Substitutions in a minibinder against isopentenyl-diphosphate delta-isomerase

The target is isopentenyl-diphosphate delta-isomerase.

Target sequence: MSNKEMILLVDQDDREIGYGEKAEVHKKGIFHRAFSIFIFNSKGELLLQKREKSKYHSPSLWTNTCCSHQRMGEDLNEAAHRRLKEELGFDTELEEIFKFSYDIEFNEDLHENEYDHVFIGKYDGDVTINPKEIEESKWMDLKELNKDIKEFPKRYTYWFKLSIGRVIEHVS

Starting minibinder sequence: NEEIRRRQRAAAERIAAKLGKNVKGLGKKGRNVMDFVESFILFSFHNIEDDDTDAFVDAKLAEIEALALKFQEAEIEEALAQ

Predicted complex (target, then binder):
Amino acid sequence: MSNKEMILLVDQDDREIGYGEKAEVHKKGIFHRAFSIFIFNSKGELLLQKREKSKYHSPSLWTNTCCSHQRMGEDLNEAAHRRLKEELGFDTELEEIFKFSYDIEFNEDLHENEYDHVFIGKYDGDVTINPKEIEESKWMDLKELNKDIKEFPKRYTYWFKLSIGRVIEHVS
Amino acid sequence: NEEIRRRQRAAAERIAAKLGKNVKGLGKKGRNVMDFVESFILFSFHNIEDDDTDAFVDAKLAEIEALALKFQEAEIEEALAQ
């Protein structure tokens, strides 16, 4: 019903070039801007979310704290703070630490082609997940996380596995 | 600290280059697999920097390479299975 959400399209230099309908963008693999958020607590644990089971792709997989798209007329920083609050019930200061692109065909009808901006932040308070978006959340020790990815890589989203090494390198 | 990070990055690049041979001929799927492997290697170095002796470092490099290869084999299998 509400597949008319418009997301920001960019060129390979991350210049804004227009908007596309979210469903069509992901069906055709149109290159677009996205963001990923990684939140750590004072113990150095990473906040993970398990994607809600009815999600279009990568349902029930564990991933970084939050990821989404900016809306038409919304600046990237505003979108990151908005989605963090909407999905996890809190807000905090965010720092963009790097960007990366990836281009993956999950199947004939689902193609993700994104220029992803990666943010980090710190938070020690309570988390209130939005059950329409998130099945479960947890704080996870980084040693334990590394072992779990080694042993059960299929539990984690494609983009999380691509980005986690650089995130950890940055925050170390 | 900064010197340790540089040594780890250099080692990660050498391991990734070596493992890159296993995906020759896989085109885009091979490049995607290697992106995973590189991220995994970097993450693995973060968890083992408690000892700086050359013998300890060499042993840990061997362990990281073995684990990265096992991880790579799983990702290749998944990529080819569709």

Every structure and every change in binding described here comes from a computational model, and none has been measured.

The first mutant puts Asn47Asp into the starting design, which serves as the incumbent, meaning the best design so far. Asn47, in the binder's second helix, rests against the target's Lys143. The complex bearing Asn47Asp is predicted to be about as tight as the incumbent's, so the substitution is not kept. Asp47 only grazes target Lys143 and Asn146, while the binder's Glu49 forms a salt bridge with Lys143. The lost packing and the new charge pair may roughly cancel.

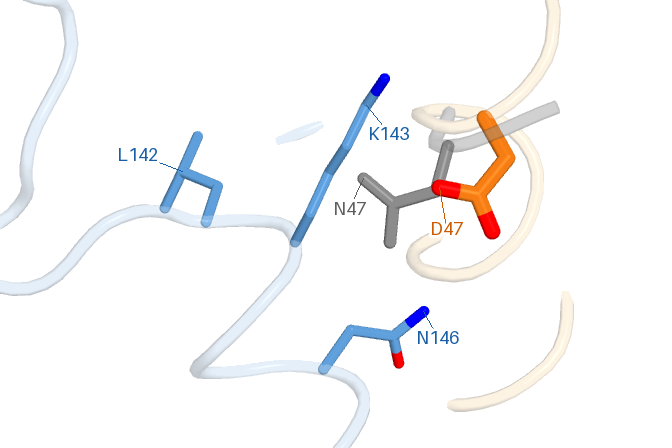
Asn47Asp, with the old side chain in gray, the new one in orange, and target residues Leu142, Lys143 and Asn146 in blue. Dashes in these pictures mark polar contacts in a single prediction; a bond that most other predictions lack is treated as absent in the text.

The next mutant combines Ser44Tyr and Glu78Asp. Ser44, in the second helix, brushes the target's Asn146 and Lys150, and Glu78, in the third, lies against target Lys154. With both substitutions in place, the binder is predicted to underperform the incumbent by a wide margin. The model cannot place it reliably on the target. Tyrosine may be too bulky, or aspartate too short, but their effects cannot be separated here.

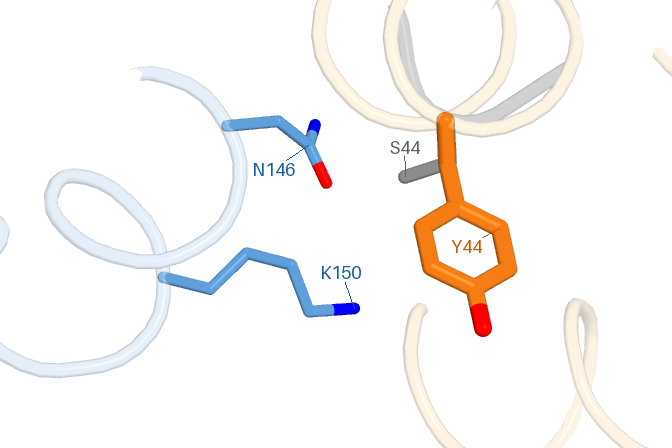
Ser44Tyr beside target residues Asn146 and Lys150.

His46Leu changes a second-helix residue that sits against the target's Ile168. Applied to this binder, it yields much tighter predicted binding, and the mutant becomes the incumbent. Leu46 keeps the Ile168 contact and also reaches target Leu142, and the binder's Glu49 pairs with target Lys143. Leu142 and Ile168 offer a hydrophobic surface, which probably suits leucine better than it suits a polar histidine ring.

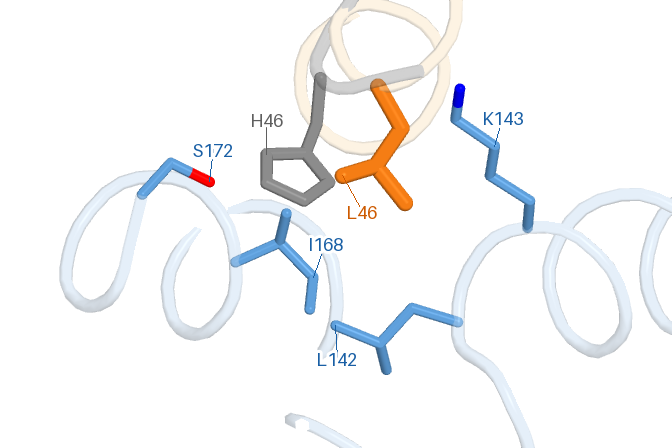
His46Leu with target residues Leu142, Lys143, Ile168 and Ser172.

Ser39Gln alters the middle of the second helix, where serine touches target Leu162 and hydrogen bonds to the target's backbone at Lys161, Leu162 and Gly165. Introduced into the incumbent, it produces a loss in predicted binding. Gln39 still touches Leu162 but bonds to the backbone of target Arg166 instead. Elsewhere on the binder, Arg5 gains a hydrogen bond to the backbone of target Ser172, Leu42 loses contact with Arg166, and Arg9 comes close to that same positive residue. The longer side chain seems to disturb the fit around it.

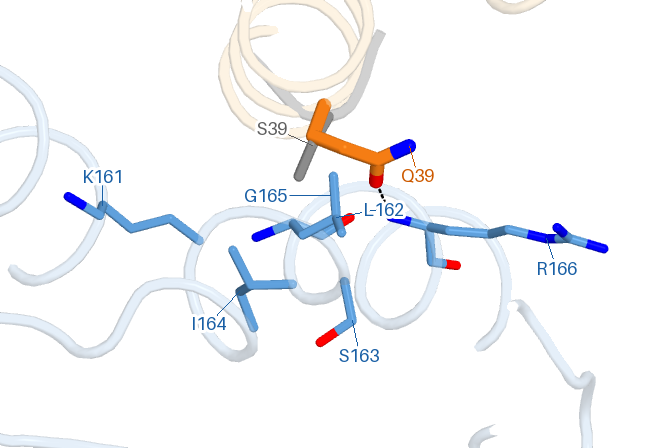
Ser39Gln along the target stretch from Lys161 to Arg166.

Leu46Ala shortens the binder's leucine that spans target Leu142 and Ile168. According to the prediction, this variant binds far worse than the incumbent. Ala46 makes only glancing contact with target Lys143 and Ile168. Taken with the histidine result, this suggests that the position needs a side chain both nonpolar and large enough to cover the patch.

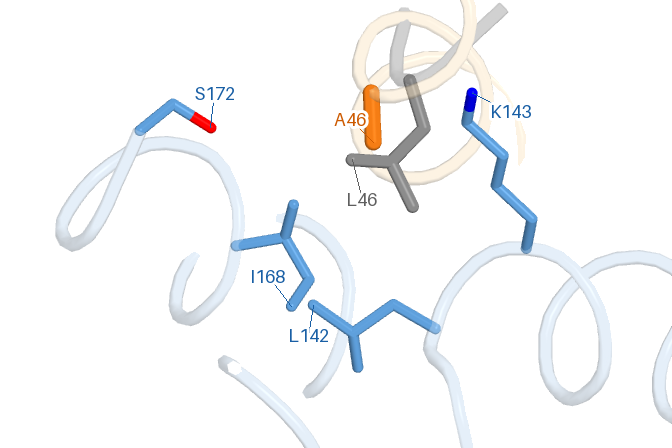
Leu46Ala facing target residues Leu142, Lys143, Ile168 and Ser172.

Ser39Asn puts a shorter amide than glutamine in place of the serine that bonds to the target's backbone at Lys161, Leu162 and Gly165. As I read the prediction, it is a loss for binding relative to the incumbent. Asn39 retains the bonds to Lys161 and Gly165, drops the one to Leu162, and presses against target Lys161, Leu162 and Ser163. Touching more of the target need not help, and here it may reflect crowding.

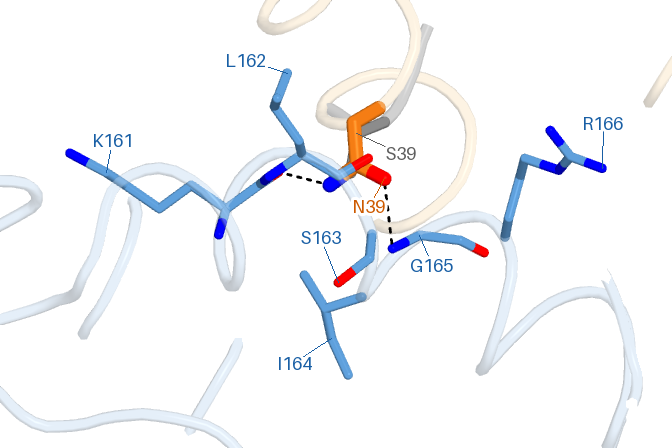
Ser39Asn with target residues Lys161 through Arg166.

Leu42Asp replaces a second-helix leucine lying across the target's Gly165, Arg166 and Glu169. The resulting complex is predicted to be far looser than the incumbent's. No dependable binding arrangement emerges. A likely reason is that aspartate gives up nonpolar coverage of the target helix while bringing a negative charge close to Glu169.

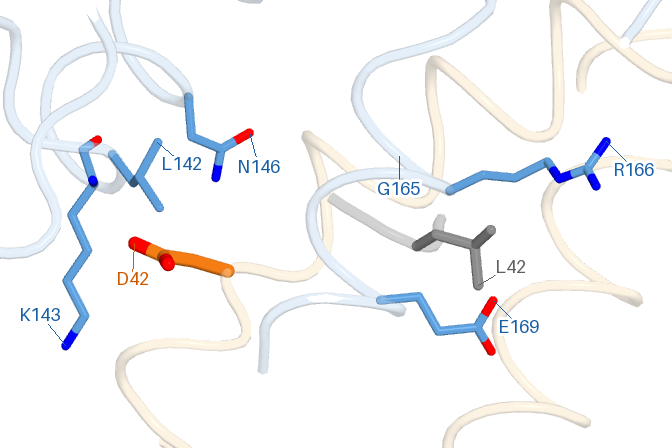
Leu42Asp laid onto the incumbent's pose, with target residues including Gly165, Arg166 and Glu169.

Arg9Ala moves to the binder's first helix, where arginine makes a salt bridge with target Glu169. With alanine in place, the modelled binder falls far short of the incumbent. Its position on the target becomes uncertain. Alanine has neither the charge nor the reach to pair with Glu169, which may account for at least part of the loss.

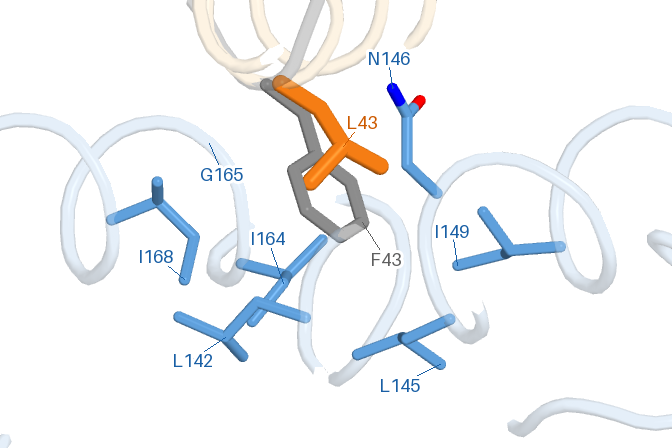
Arg9Ala laid onto the incumbent's pose, opposite target Glu169.

Phe43Leu changes a second-helix residue nestled among the target's Leu145, Asn146, Ile149, Ile164 and Ile168. It yields a binder predicted to be roughly equivalent to the incumbent, and phenylalanine stays. Leu43 contacts Asn146 and Ile164, and the binder's Ser39 loses its bond to the backbone of target Leu162. The thinner contacts do not explain the even result, though a sizeable hydrophobic side chain may be most of what this pocket requires.

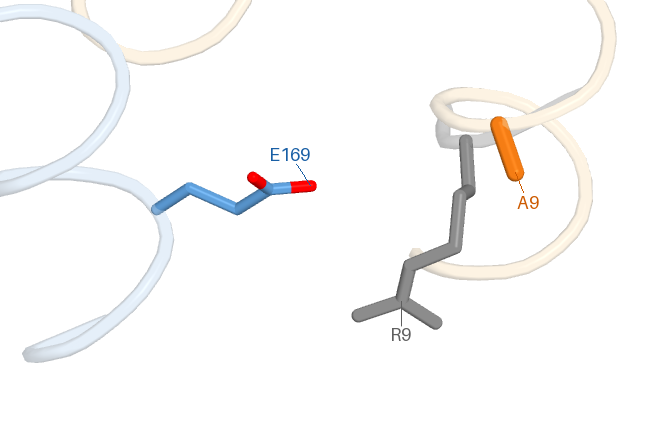
Phe43Leu among target residues including Leu145, Asn146, Ile149, Ile164 and Ile168.

Arg5Ser and Phe43Asp arrive together. Arg5, in the first helix, has no steady partner on the target, while Phe43 occupies the largely hydrophobic pocket just described. Introduced into the incumbent, the pair produces a large loss in computed binding. The model finds no convincing way to dock this mutant. The cost of burying a charge at position 43 is the natural suspect, but a contribution from Arg5Ser cannot be excluded.

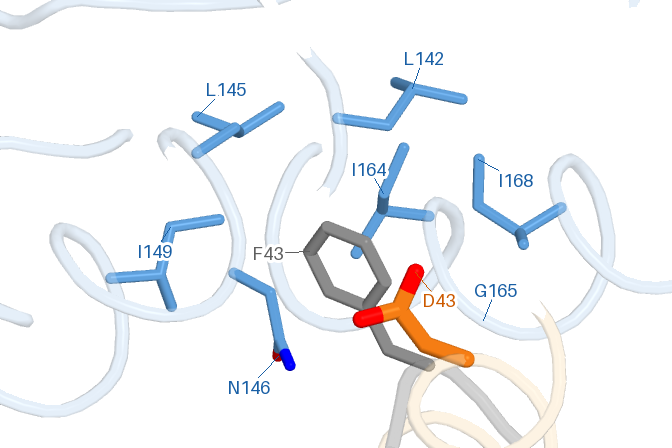
Phe43Asp laid onto the incumbent's pose, near target residues Leu145, Ile149, Ile164 and Ile168.

Lys28Val acts near the start of the second helix, where lysine lies against target Asp103 and forms a salt bridge with it. According to the prediction, the valine variant binds much worse than the incumbent. There is no trustworthy complex to inspect. Losing the charge pair is a plausible cause, and the branched side chain of valine is also less comfortable in a helix.

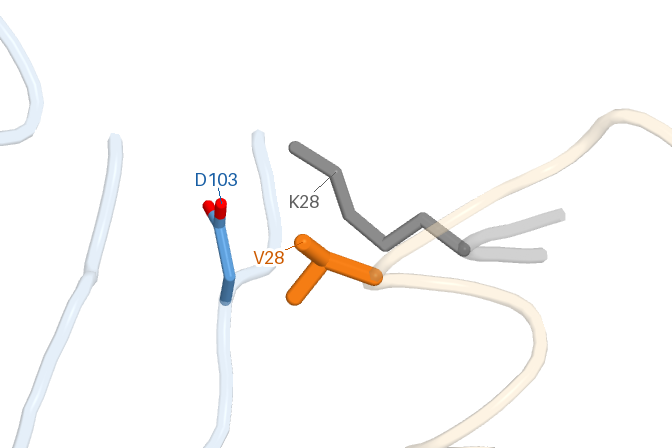
Lys28Val next to target Asp103.

Ser39Phe swaps the binder's hydroxyl, bonded to the backbone of target Lys161, Leu162 and Gly165, for an aromatic ring. On the model's evidence, I count it a heavy loss for binding against the incumbent. The mutant has no well-defined place on the target. Phenylalanine cannot make serine's side-chain hydrogen bonds, and like glutamine and asparagine it is probably too large for so close an approach.

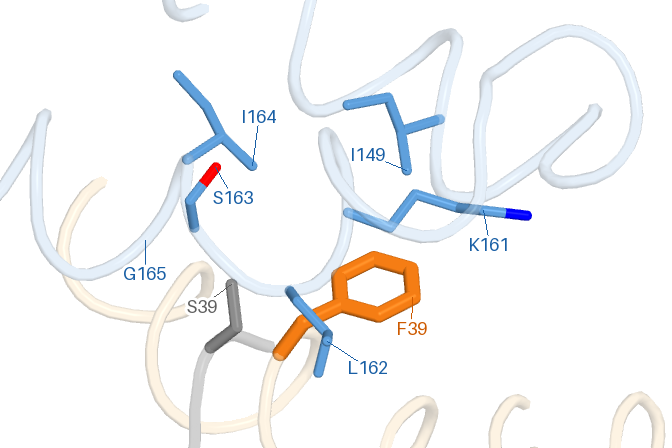
Ser39Phe with target Ile149 and Lys161 through Gly165.

Leu42His revisits the binder's leucine over target Gly165, Arg166 and Glu169. The complex bearing histidine is expected to be far looser than the incumbent's. As with aspartate, the model does not settle on a bound structure. Histidine is mostly neutral, so charge repulsion is unlikely to explain both results. More likely, the surface left open by glycine's lack of a side chain favors a nonpolar partner shaped like leucine.

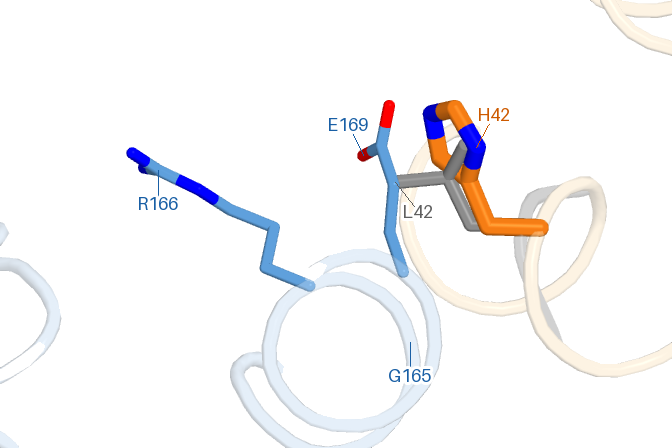
Leu42His over target residues Gly165, Arg166 and Glu169.

Asp35Ala and Phe36Leu change neighbors in the second helix. Asp35 only skims target Leu162, while Phe36 leans on target Tyr158, Lys161 and Leu162. With both in place, the binder is predicted to outbind the incumbent and takes over that role.

The new residues touch the same partners as the old ones, and the differences appear elsewhere. The binder's Ser44 and Asn47 gain hydrogen bonds to target Asn146, and its Phe71 meets target Pro153. Meanwhile, its Leu42 leaves target Arg166 and its Arg9 loses the salt bridge to target Glu169, so that bridge alone may not explain the Arg9Ala result. Smaller side chains may let the binder settle differently, and alanine favors a helix, but neither substitution can be credited separately.

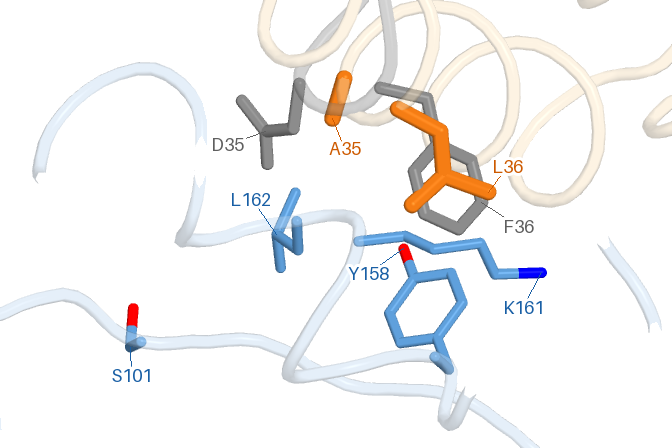
Phe36Leu and Asp35Ala with target residues Ser101, Tyr158, Lys161 and Leu162.

Phe43Lys replaces the binder's ring that now contacts target Leu142, Leu145, Asn146, Ile149, Ile164 and Ile168. Applied to the new incumbent, it yields far looser predicted binding. No reliable complex is found. Lysine has a long hydrocarbon stem, but its charged tip is probably costly to bury in a pocket that accepts phenylalanine or leucine.

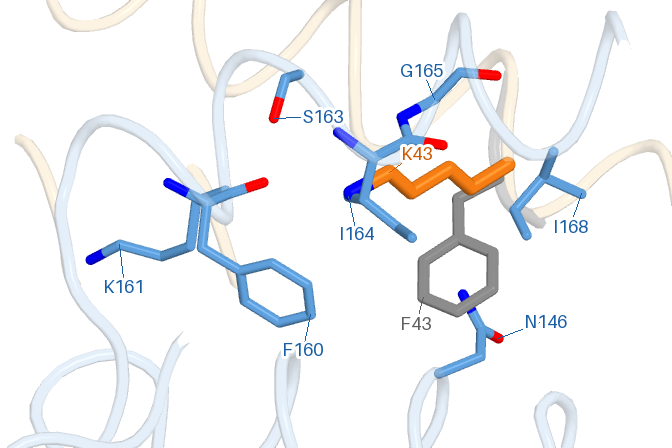
Phe43Lys laid onto the incumbent's pose, with target residues including Asn146, Ile164 and Ile168.

Leu67Asp changes a third-helix residue that rests on the target's Lys150. Introduced into the incumbent, it produces a gain in predicted binding and is kept. Asp67 still lies against Lys150 and now forms a salt bridge with it, and the bridge between binder Arg9 and target Glu169 returns. The same swap fares badly at position 42, so the surroundings seem decisive: here aspartate meets a positive partner whose charge leucine cannot complement.

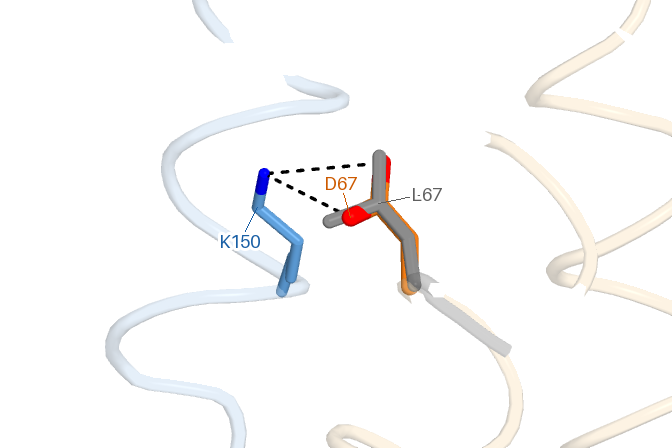
Leu67Asp beside target Lys150.

That mutant is the best design of the series. It carries Asp35Ala, Phe36Leu, His46Leu and Leu67Asp, and it is predicted to bind far better than the starting design, with a confidently modelled interface.

Final sequence: NEEIRRRQRAAAERIAAKLGKNVKGLGKKGRNVMALVESFILFSFLNIEDDDTDAFVDAKLAEIEADALKFQEAEIEEALAQ

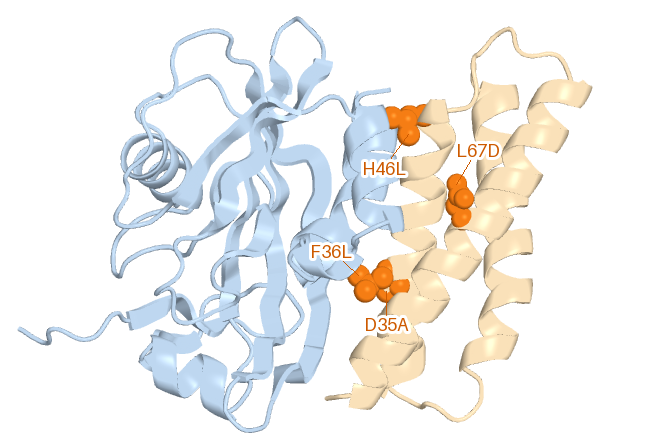
The whole final complex, with the target in pale blue, the binder in pale orange, and side chains that differ from the start as orange spheres.

Against this target, the predictions favor a binder whose second helix supplies a hydrophobic core. Position 43 needs a large nonpolar side chain, phenylalanine or leucine, for the pocket around target Ile149, Ile164 and Ile168. Of the residues tried, leucine does best at position 46, across target Leu142 and Ile168, and at position 42, over target Gly165. Position 39 favors serine, small enough to sit close and hydrogen bond to the target's backbone. Alanine at 35 and leucine at 36 are favored as a pair, near target Leu162.

Around that core, the predictions favor complementary charges: binder Lys28 for target Asp103, Arg9 for target Glu169, and Asp67 for target Lys150. The final model also pairs the binder's Glu49, Glu75 and Glu78 with the target's Lys143, Lys161 and Lys154, respectively, though no mutant tests these alone. The things to avoid, by these predictions, are charge at position 43, polar residues at 42, a small or polar residue at 46, larger side chains at 39, loss of the basic residues at 9 and 28, and the combination of Ser44Tyr with Glu78Asp.